The target is a GlxA family transcriptional regulator from Actinomycetes, possibly a single domain of it.

Target sequence: MRIAVYAFDTITMFHLAAPLMVFGEVGRLGLAPAWETRLWSDRAGDVRTVEGYSIGDVAGPSTLDWADIVVIPSWPLPLSPISERLRAQLSNAHSRGTPIVGLCLGAFAVADAGFLDGRSAVTHWEMMPALAELHPSIRLDESVLYIDHDDVMTSAGTASSIDACLHLVRKYLGSAIATRVARSLVVAPHREGGQAQYIERPLAEPASDTAVANVLEWALGRLDEHLSVDRLAAQARMSR

Starting binder: SDDDDDDSPEARAYFRRILKVLARRKLDKLIKRLLKKGSSGYEILEALAKKLNKYRIYYLNPSYFKEFIFL

Here is the predicted structure of the unmutated complex.
């Protein structure tokens, strides 16, 4: 199993480590031959992490021809649309039957490539509203850690990347091997994809104040302006 | 290349659209919390003004948006 993991400037070390640790542990424990990961980016060379470290020997886009699975482990902040070149590279791999996996914010790249239109998906709970805004045909599910459609997979945020990677080990190598990897990493051997992300539960809703809701809508249309309390109060009186 | 330029007008419009959605969610939660606490309308508007100024900074300077960087 050949796994290409996308690296980019401003990636966190954790998002790289999650797939590398899970898939690397298969090989370290001698559980299957030839589970191999390679880092790749838009061009060969170095990638700088958000923490200020440089990761060398990152391969170029030809790595996608080698890969049996492509992993997008996160996406840069501030969020940007997928480049036309990366979209074409992912589309080419996908058309050959290579699964595309968007862990955490990587779901944004998978969605931008067009692979999630009319399908269910998940990302980090904080970013679910942004993904819904950009791709309204996606059926977003806050109640799961990952969703696997065989040709594409998405996961919830941060630690759920580990669960998604363990799911892939279980899918291709079986539950016994996945359990041994999970035990070695000191994580739960199987959290079902149906376990919800840890999120703040919505509060019981009081009756909405329509004037406040209208002021908020007005203010969000003017984020380029300084909005004082006095301006908001004036607008609340007008919106009645 | 121009296709990868995060400072392009297209990339900026993309981010600003997202920022509005994220700001709405956070501000809706703030309003609901303050109403549950019994806060006055003035206190709610004062809290909104403070948070809107933070989002104004991100709107004008997208590179300052570092929320969720450790996600």
């Amino acid at each position: 199993m050949r796994i290409a993991v996308y690296a980019f400037d401003t990636i966190t070390m954790f998002h790289l480590a999650a797939p590398l640790m899970v898939f690397g542990e298969v090989g370290r424990l001698g559980l299957a031959p030839a589970w191999e990961t390679r880092l790749w980016s838009d061009r060969a060379g170095d990638v700088r992490t958000v923490e200020g470290y440089s990761i060398g020997d990152v391969a170029g886009p030809s790595t996608l021809d080698w890969a049996d699975i492509v992993v997008i482990p996160s996406w840069p902040l501030p969020l940007s649309p997928i480049s036309e070149r990366l979209r074409a590279q992912l589309s080419n791999a996908h058309s050959r039957g290579t699964p595309i996996v968007g862990l955490c914010l990587g779901a944004f790249a998978v969605a931008d490539a067009g692979f999630l239109d009319g399908r269910s998906a998940v990302t980090h709970w904080e970013m679910m509203p942004a993904l819904a805004e950009l791709h309204p045909s996606i059926r977003l599910d806050e109640s799961v850690l990952y969703i696997d459609h065989d040709d594409v997979m998405t996961s919830a945020g941060t630690a759920s990347s580990i669960d998604a990677c363990l799911h892939l080990v279980r899918k291709y190598l079986g539950s016994a091997i996945a359990t041994r990897v999970a035990r070695s990493l000191v994580v739960a051997p199987h959290r079902e994809g149906g376990q919800a992300q840890y999120i703040e539960r919505p509060l019981a809703e009081p009756a909405s104040d329509t004037a406040v809701a209208n002021v908020l809508e007005w203010a969000l249309g003017r984020l380029d302006e300084h909005l004082s309390v006095d301006r908001l109060a004036a607008q609340a009186r007008m919106s009645r | 290349s121009d296709d990868d330029d995060d400072d392009s007008p297209e990339a900026r419009a993309y981010f600003r659209r997202i920022l509005k959605v994220l700001a709405r969610r956070k501000l809706d939660k703030l309003i609901k919390r303050l109403l549950k606490k019994g806060s006055s309308g003035y206190e709610i508007l004062e809290a909104l003004a403070k948070k809107l100024n933070k989002y104004r900074i991100y709107y004008l300077n997208p590179s300052y948006f570092k929320e969720f960087i450790f996600l």

All structures and binding outcomes here are computed, not measured.

The first round combines I18M and I31M, and the variant is predicted to associate far less readily than the starting design. In the binder's first helix, Met18 trades target Leu134 for Met127, while Met31 keeps target Val212 but loses Leu216. Long, flexible methionines may fit these hydrophobic patches less well than branched side chains.

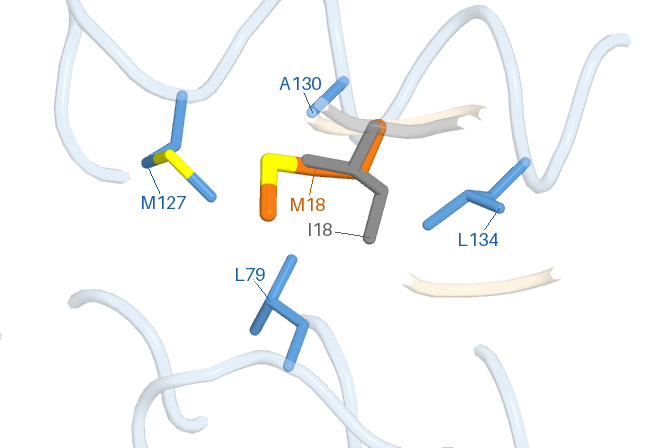
I18M beside target Leu79, Met127, Ala130 and Leu134, with the old side chain gray, the new one orange and target residues blue. Only one of the repeated predictions is pictured each time, with dashes for its possible hydrogen bonds; the discussion ignores those that don't recur across predictions.

The expected effect of D3E and D28E is that binding stays about the same. Binder residue 3, in the N-terminal loop, goes from marginal contact to nothing steady, and Glu28 only grazes target Leu216, as Asp28 does.

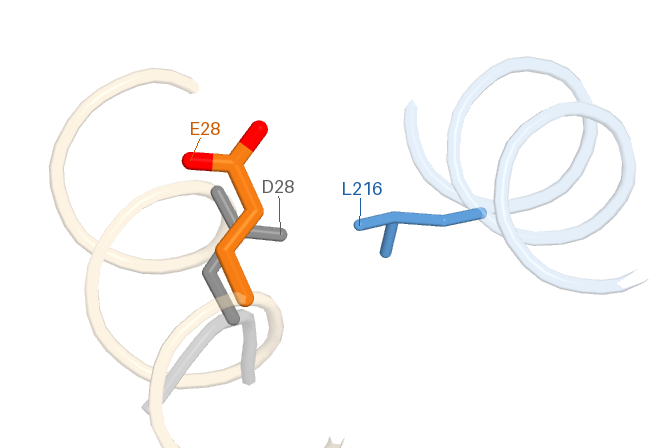
D28E beside target Leu216.

With I18V and L71I, the design is predicted to become a tighter binder. Val18 keeps target Leu79, Ala130 and Leu134. At the binder's C-terminus, Leu71 only brushes target Thr158, whereas Ile71 nestles against Leu105, His124 and Met127 and hydrogen-bonds through its backbone to His15. Anchoring the tail is a plausible explanation, though neither substitution is tested alone. Both carry forward into the current lead.

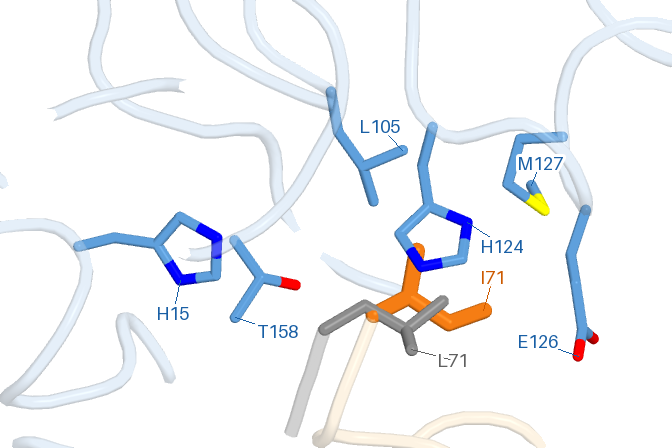
L71I among target His15, Leu105, His124, Met127 and Thr158.

The predicted effect of K32A and L35E is neutral. Late in the binder's first helix, Ala32 gives up target Leu203, and Glu35 replaces a nonpolar contact with a like charge near target Asp209. This edge seems tolerant, although new contacts from binder Leu22 and Arg24 may compensate.

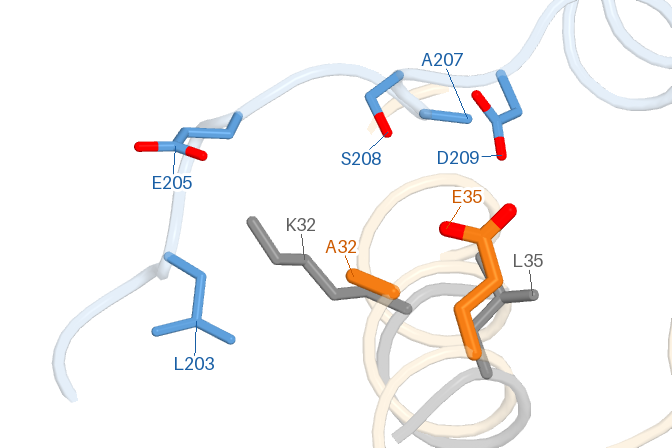
L35E and K32A near target Leu203 and Asp209.

The K20I and L27Y variant is expected to associate less readily than the current lead. Both first-helix positions keep their target partners, Leu220 and Leu216 respectively, so their own contacts do not explain the decline. Elsewhere, binder Lys26 loses its salt bridge to target Glu126.

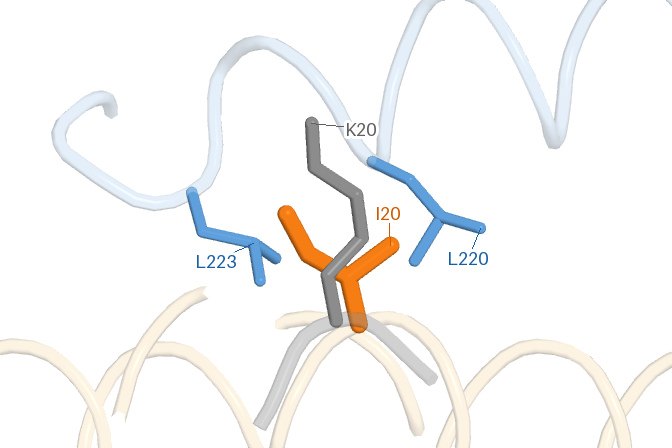
K20I beside target Leu220 and Leu223.

L45R and L48G are predicted to make binding much weaker. In the binder's second helix, Arg45 still meets target Leu232 and Ala233, but brings a charge to a nonpolar surface. Gly48 drops leucine's light contacts with target Val212 and Leu232, and may also destabilize the helix.

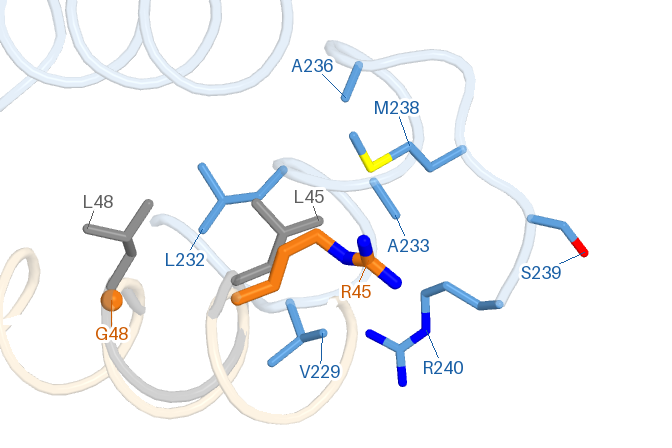
L45R and L48G near target Val229, Leu232, Ala233 and Ala236.

Once R17Y and E46M are introduced, the design is predicted to be a far weaker binder. Tyr17 hydrogen-bonds to target Glu133 and reaches Leu134, but cannot reproduce arginine's salt bridge, which may be the cost. Met46 rests on target Val229 as glutamate does. Binder Tyr14 also loses its hydrogen bond to target Asp112.

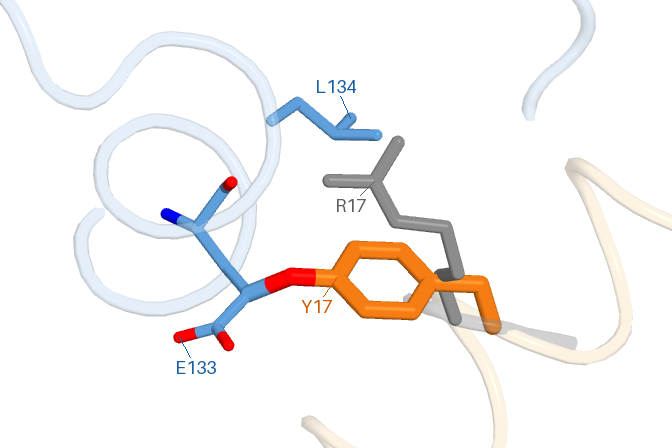
R17Y beside target Glu133 and Leu134.

The computed effect of A11L and K32Y on binding is neutral. Leu11 firms up a faint contact with target Pro81, and Tyr32 takes over lysine's contact with target Leu203. Binder Tyr14 again loses its bond to target Asp112, here without a net penalty.

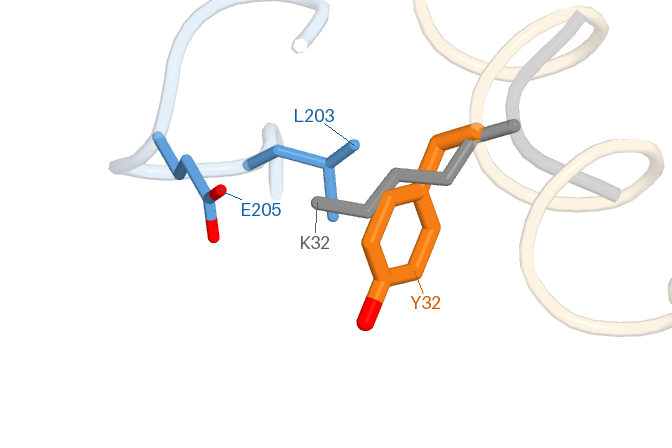
K32Y near target Leu203 and Glu205.

The variant carrying L52M and Y55L is modelled as associating less readily. In the second helix, Met52 keeps target Ala219 and exchanges Leu232 for Leu220, Leu223 and Leu227, while residue 55 stays peripheral. Broader contact need not mean better fit, and binder Ile31 meanwhile slips off target Leu216.

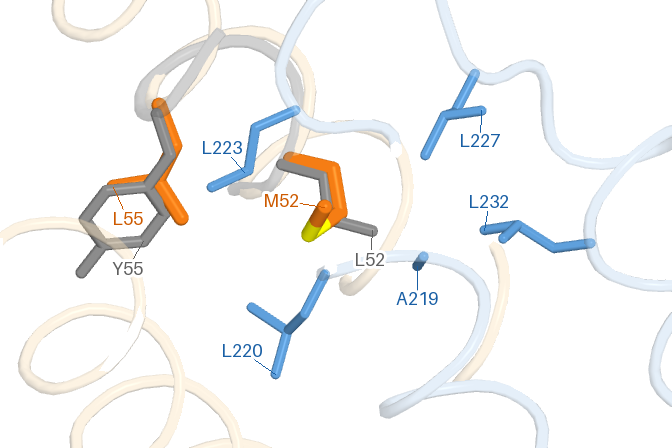
L52M and Y55L near target Ala219, Leu220, Leu223, Leu227 and Leu232.

The predicted effect of D28Y and N53D is stronger binding. Where Asp28 only skims target Leu216, Tyr28 lies along Ala213, Leu216 and Glu217 and hydrogen-bonds to Glu217. A ring with a polar tip suits this mixed surface and may account for the gain, since residue 53 remains at the fringe of target His226. Both substitutions join the current lead.

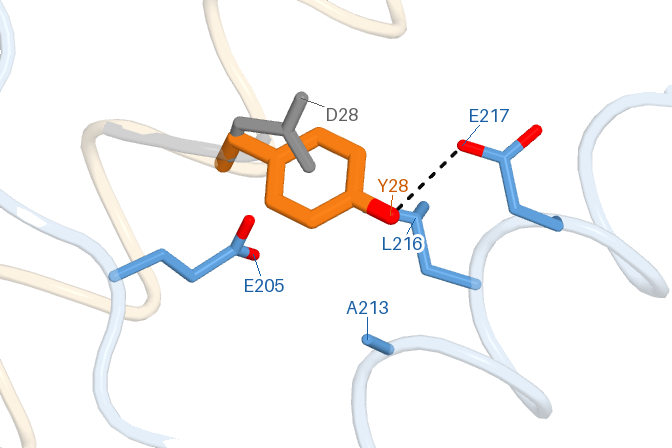
D28Y beside target Ala213, Leu216 and Glu217.

With F15I and R24Y, the design is modelled as a much weaker binder. Ile15 retains target Pro78. Tyr24 spreads over target Ala213, Leu216 and Leu220 but forfeits the salt bridge to Glu217. Neighboring binder residues Arg25 and Lys26 also lose their links to target Trp125 and Glu126, suggesting a wider disturbance along the helix.

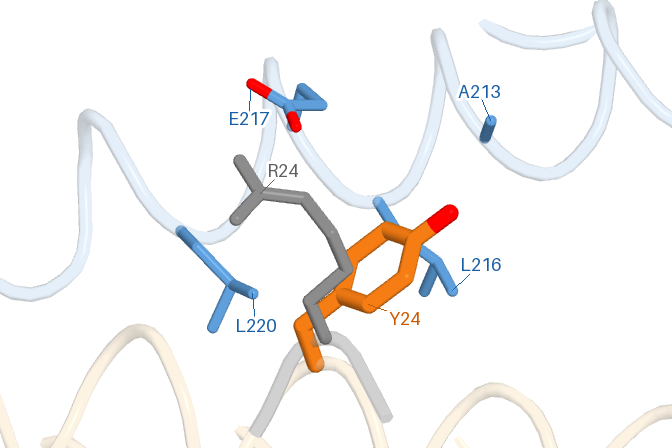
R24Y among target Ala213, Leu216, Glu217 and Leu220.

The predicted effect of R24L and F70L is detrimental. Leu24 lies against target Leu216 and Leu220, but Glu217 loses both its salt bridge and its hydrogen bond from binder Tyr28. In the tail, Leu70 holds none of phenylalanine's contacts with target Thr12, Val50 and Glu51. Either loss could matter.

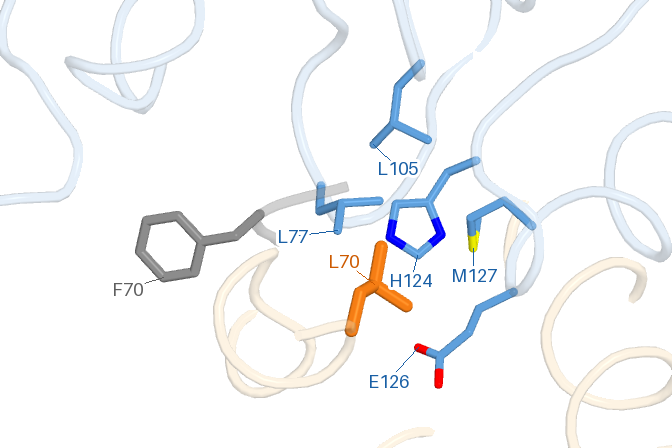
F70L, with the old binder laid onto the new pose, near target Leu77, Leu105, His124 and Met127.

The A23I and A49G variant is expected to associate less readily. Ile23 adds contact with target Leu220 and Leu223, but Gly49 leaves target Val229 and only brushes Leu227 and Leu232. Losing alanine's methyl group and its preference for helix may outweigh the gain.

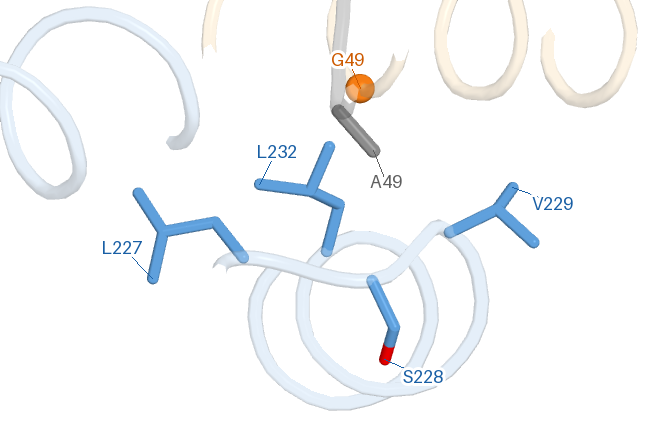
A49G near target Leu227, Val229 and Leu232.

I31S and I71R are expected to weaken binding. Small, polar Ser31 scarcely reaches target Val212 and Leu216. Arg71 has no steady partner, giving up isoleucine's hydrophobic site and its backbone hydrogen bonds to target His15 and Thr158. Binder Phe68 and Ile69 lose contacts too, as though the tail comes loose.

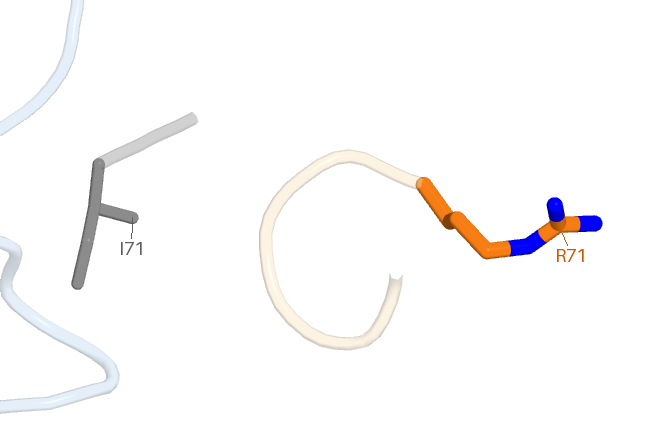
I71R, with the old binder laid onto the new pose and no target residue close enough to draw.

Once R56K and I71Q are in place, the design is again predicted to be a weaker binder. Lys56 keeps target Asp224 and Glu225 but, lacking arginine's broad guanidinium group, misses Leu223 and His226. Gln71 finds no stable contact, so an uncharged polar residue seems no more able to hold the tail than arginine.

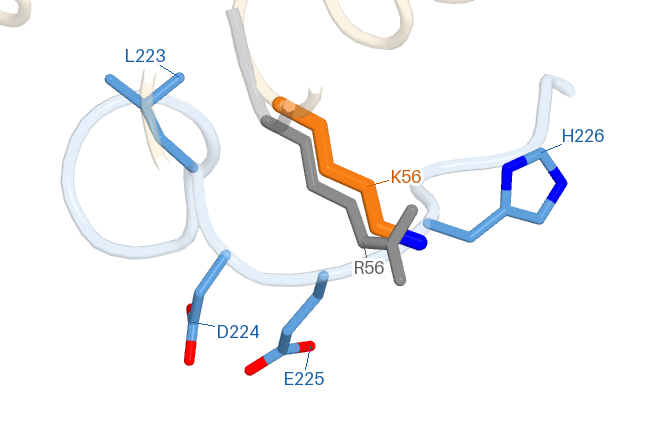
R56K beside target Leu223, Asp224, Glu225 and His226.

The computed effect of Y14F and K32Y is strongly detrimental. Phe14 keeps target Leu79, Ser80, Pro81 and Leu134 but has no hydroxyl for Asp112, while Tyr32 stays marginal near target Leu203. Suspicion falls on Y14F, since K32Y is tolerated alongside A11L. That variant also lacks the Asp112 bond, however, so the bond alone may not explain the drop.

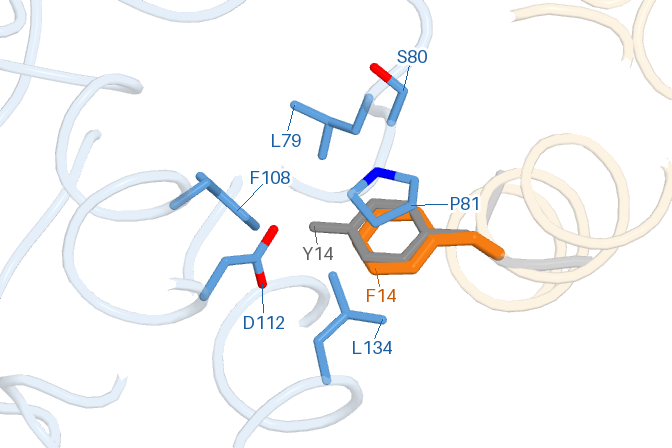
Y14F among target Leu79, Pro81, Phe108, Asp112 and Leu134.

The I31V and K32I variant is predicted to associate about as readily as the current lead. Val31 preserves contact with target Val212 and Leu216, which neither methionine nor serine fully does. Ile32 settles against target Leu203 with no evident benefit.

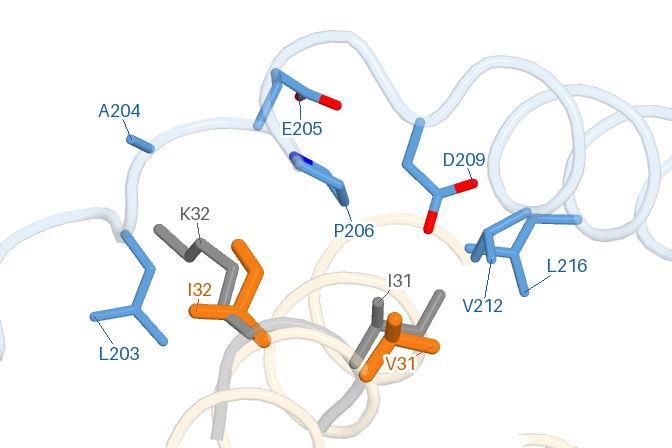
I31V and K32I near target Leu203, Val212 and Leu216.

The predicted effect of R24W and Y42W is weaker binding. Trp42 adds target Ala233 to its Val229 contact. Trp24 reaches target Ala207, Leu216 and Leu220 but, like tyrosine and leucine there, sacrifices the Glu217 salt bridge. This recurring loss suggests that the charge matters, although each replacement comes with a second substitution.

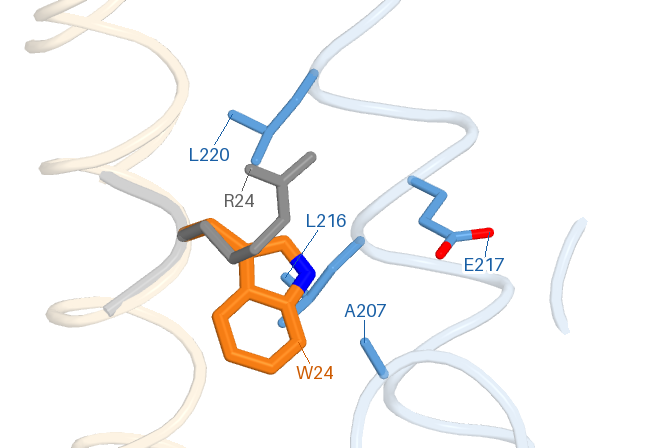
R24W among target Ala207, Leu216, Glu217 and Leu220.

The best design overall carries I18V, D28Y, N53D and L71I. It is predicted to bind better than the start, with a confidently modelled interface.

Final binder: SDDDDDDSPEARAYFRRVLKVLARRKLYKLIKRLLKKGSSGYEILEALAKKLDKYRIYYLNPSYFKEFIFI

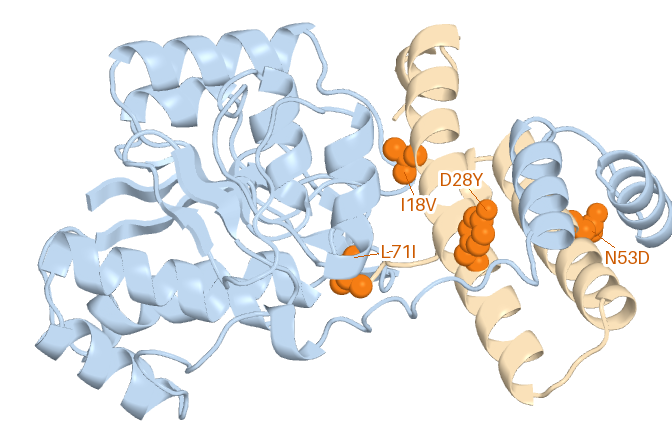
The final complex, with the target pale blue, the binder pale orange and side chains that differ from the start as orange spheres.

The predictions favor a first helix that combines compact hydrophobic residues with well-placed polar groups. Branched side chains suit binder position 18, against target Leu79, Ala130 and Leu134, and position 31, against Val212 and Leu216. Binder Arg17 and Arg24 pair with target Glu133 and Glu217, while Tyr14 and Tyr28 offer both a ring and a hydroxyl, bonding to target Asp112 and Glu217.

In the second helix, the models favor nonpolar Leu45, Ala49 and Leu52 against the target surface around Val229 and Leu232, with Arg56 spanning the target loop from Leu223 to His226. The tail does best with aromatic Phe70 at target Val50 and Ile71 at target Leu105, His124 and Met127. Binder position 32 appears permissive.

On this evidence, which comes entirely from paired substitutions, avoid trading the arginines' salt bridges for hydrophobic bulk, putting glycine in the second helix, removing the Tyr14 hydroxyl, using methionine at 18, 31 or 52, or making 31, 45 or 71 polar.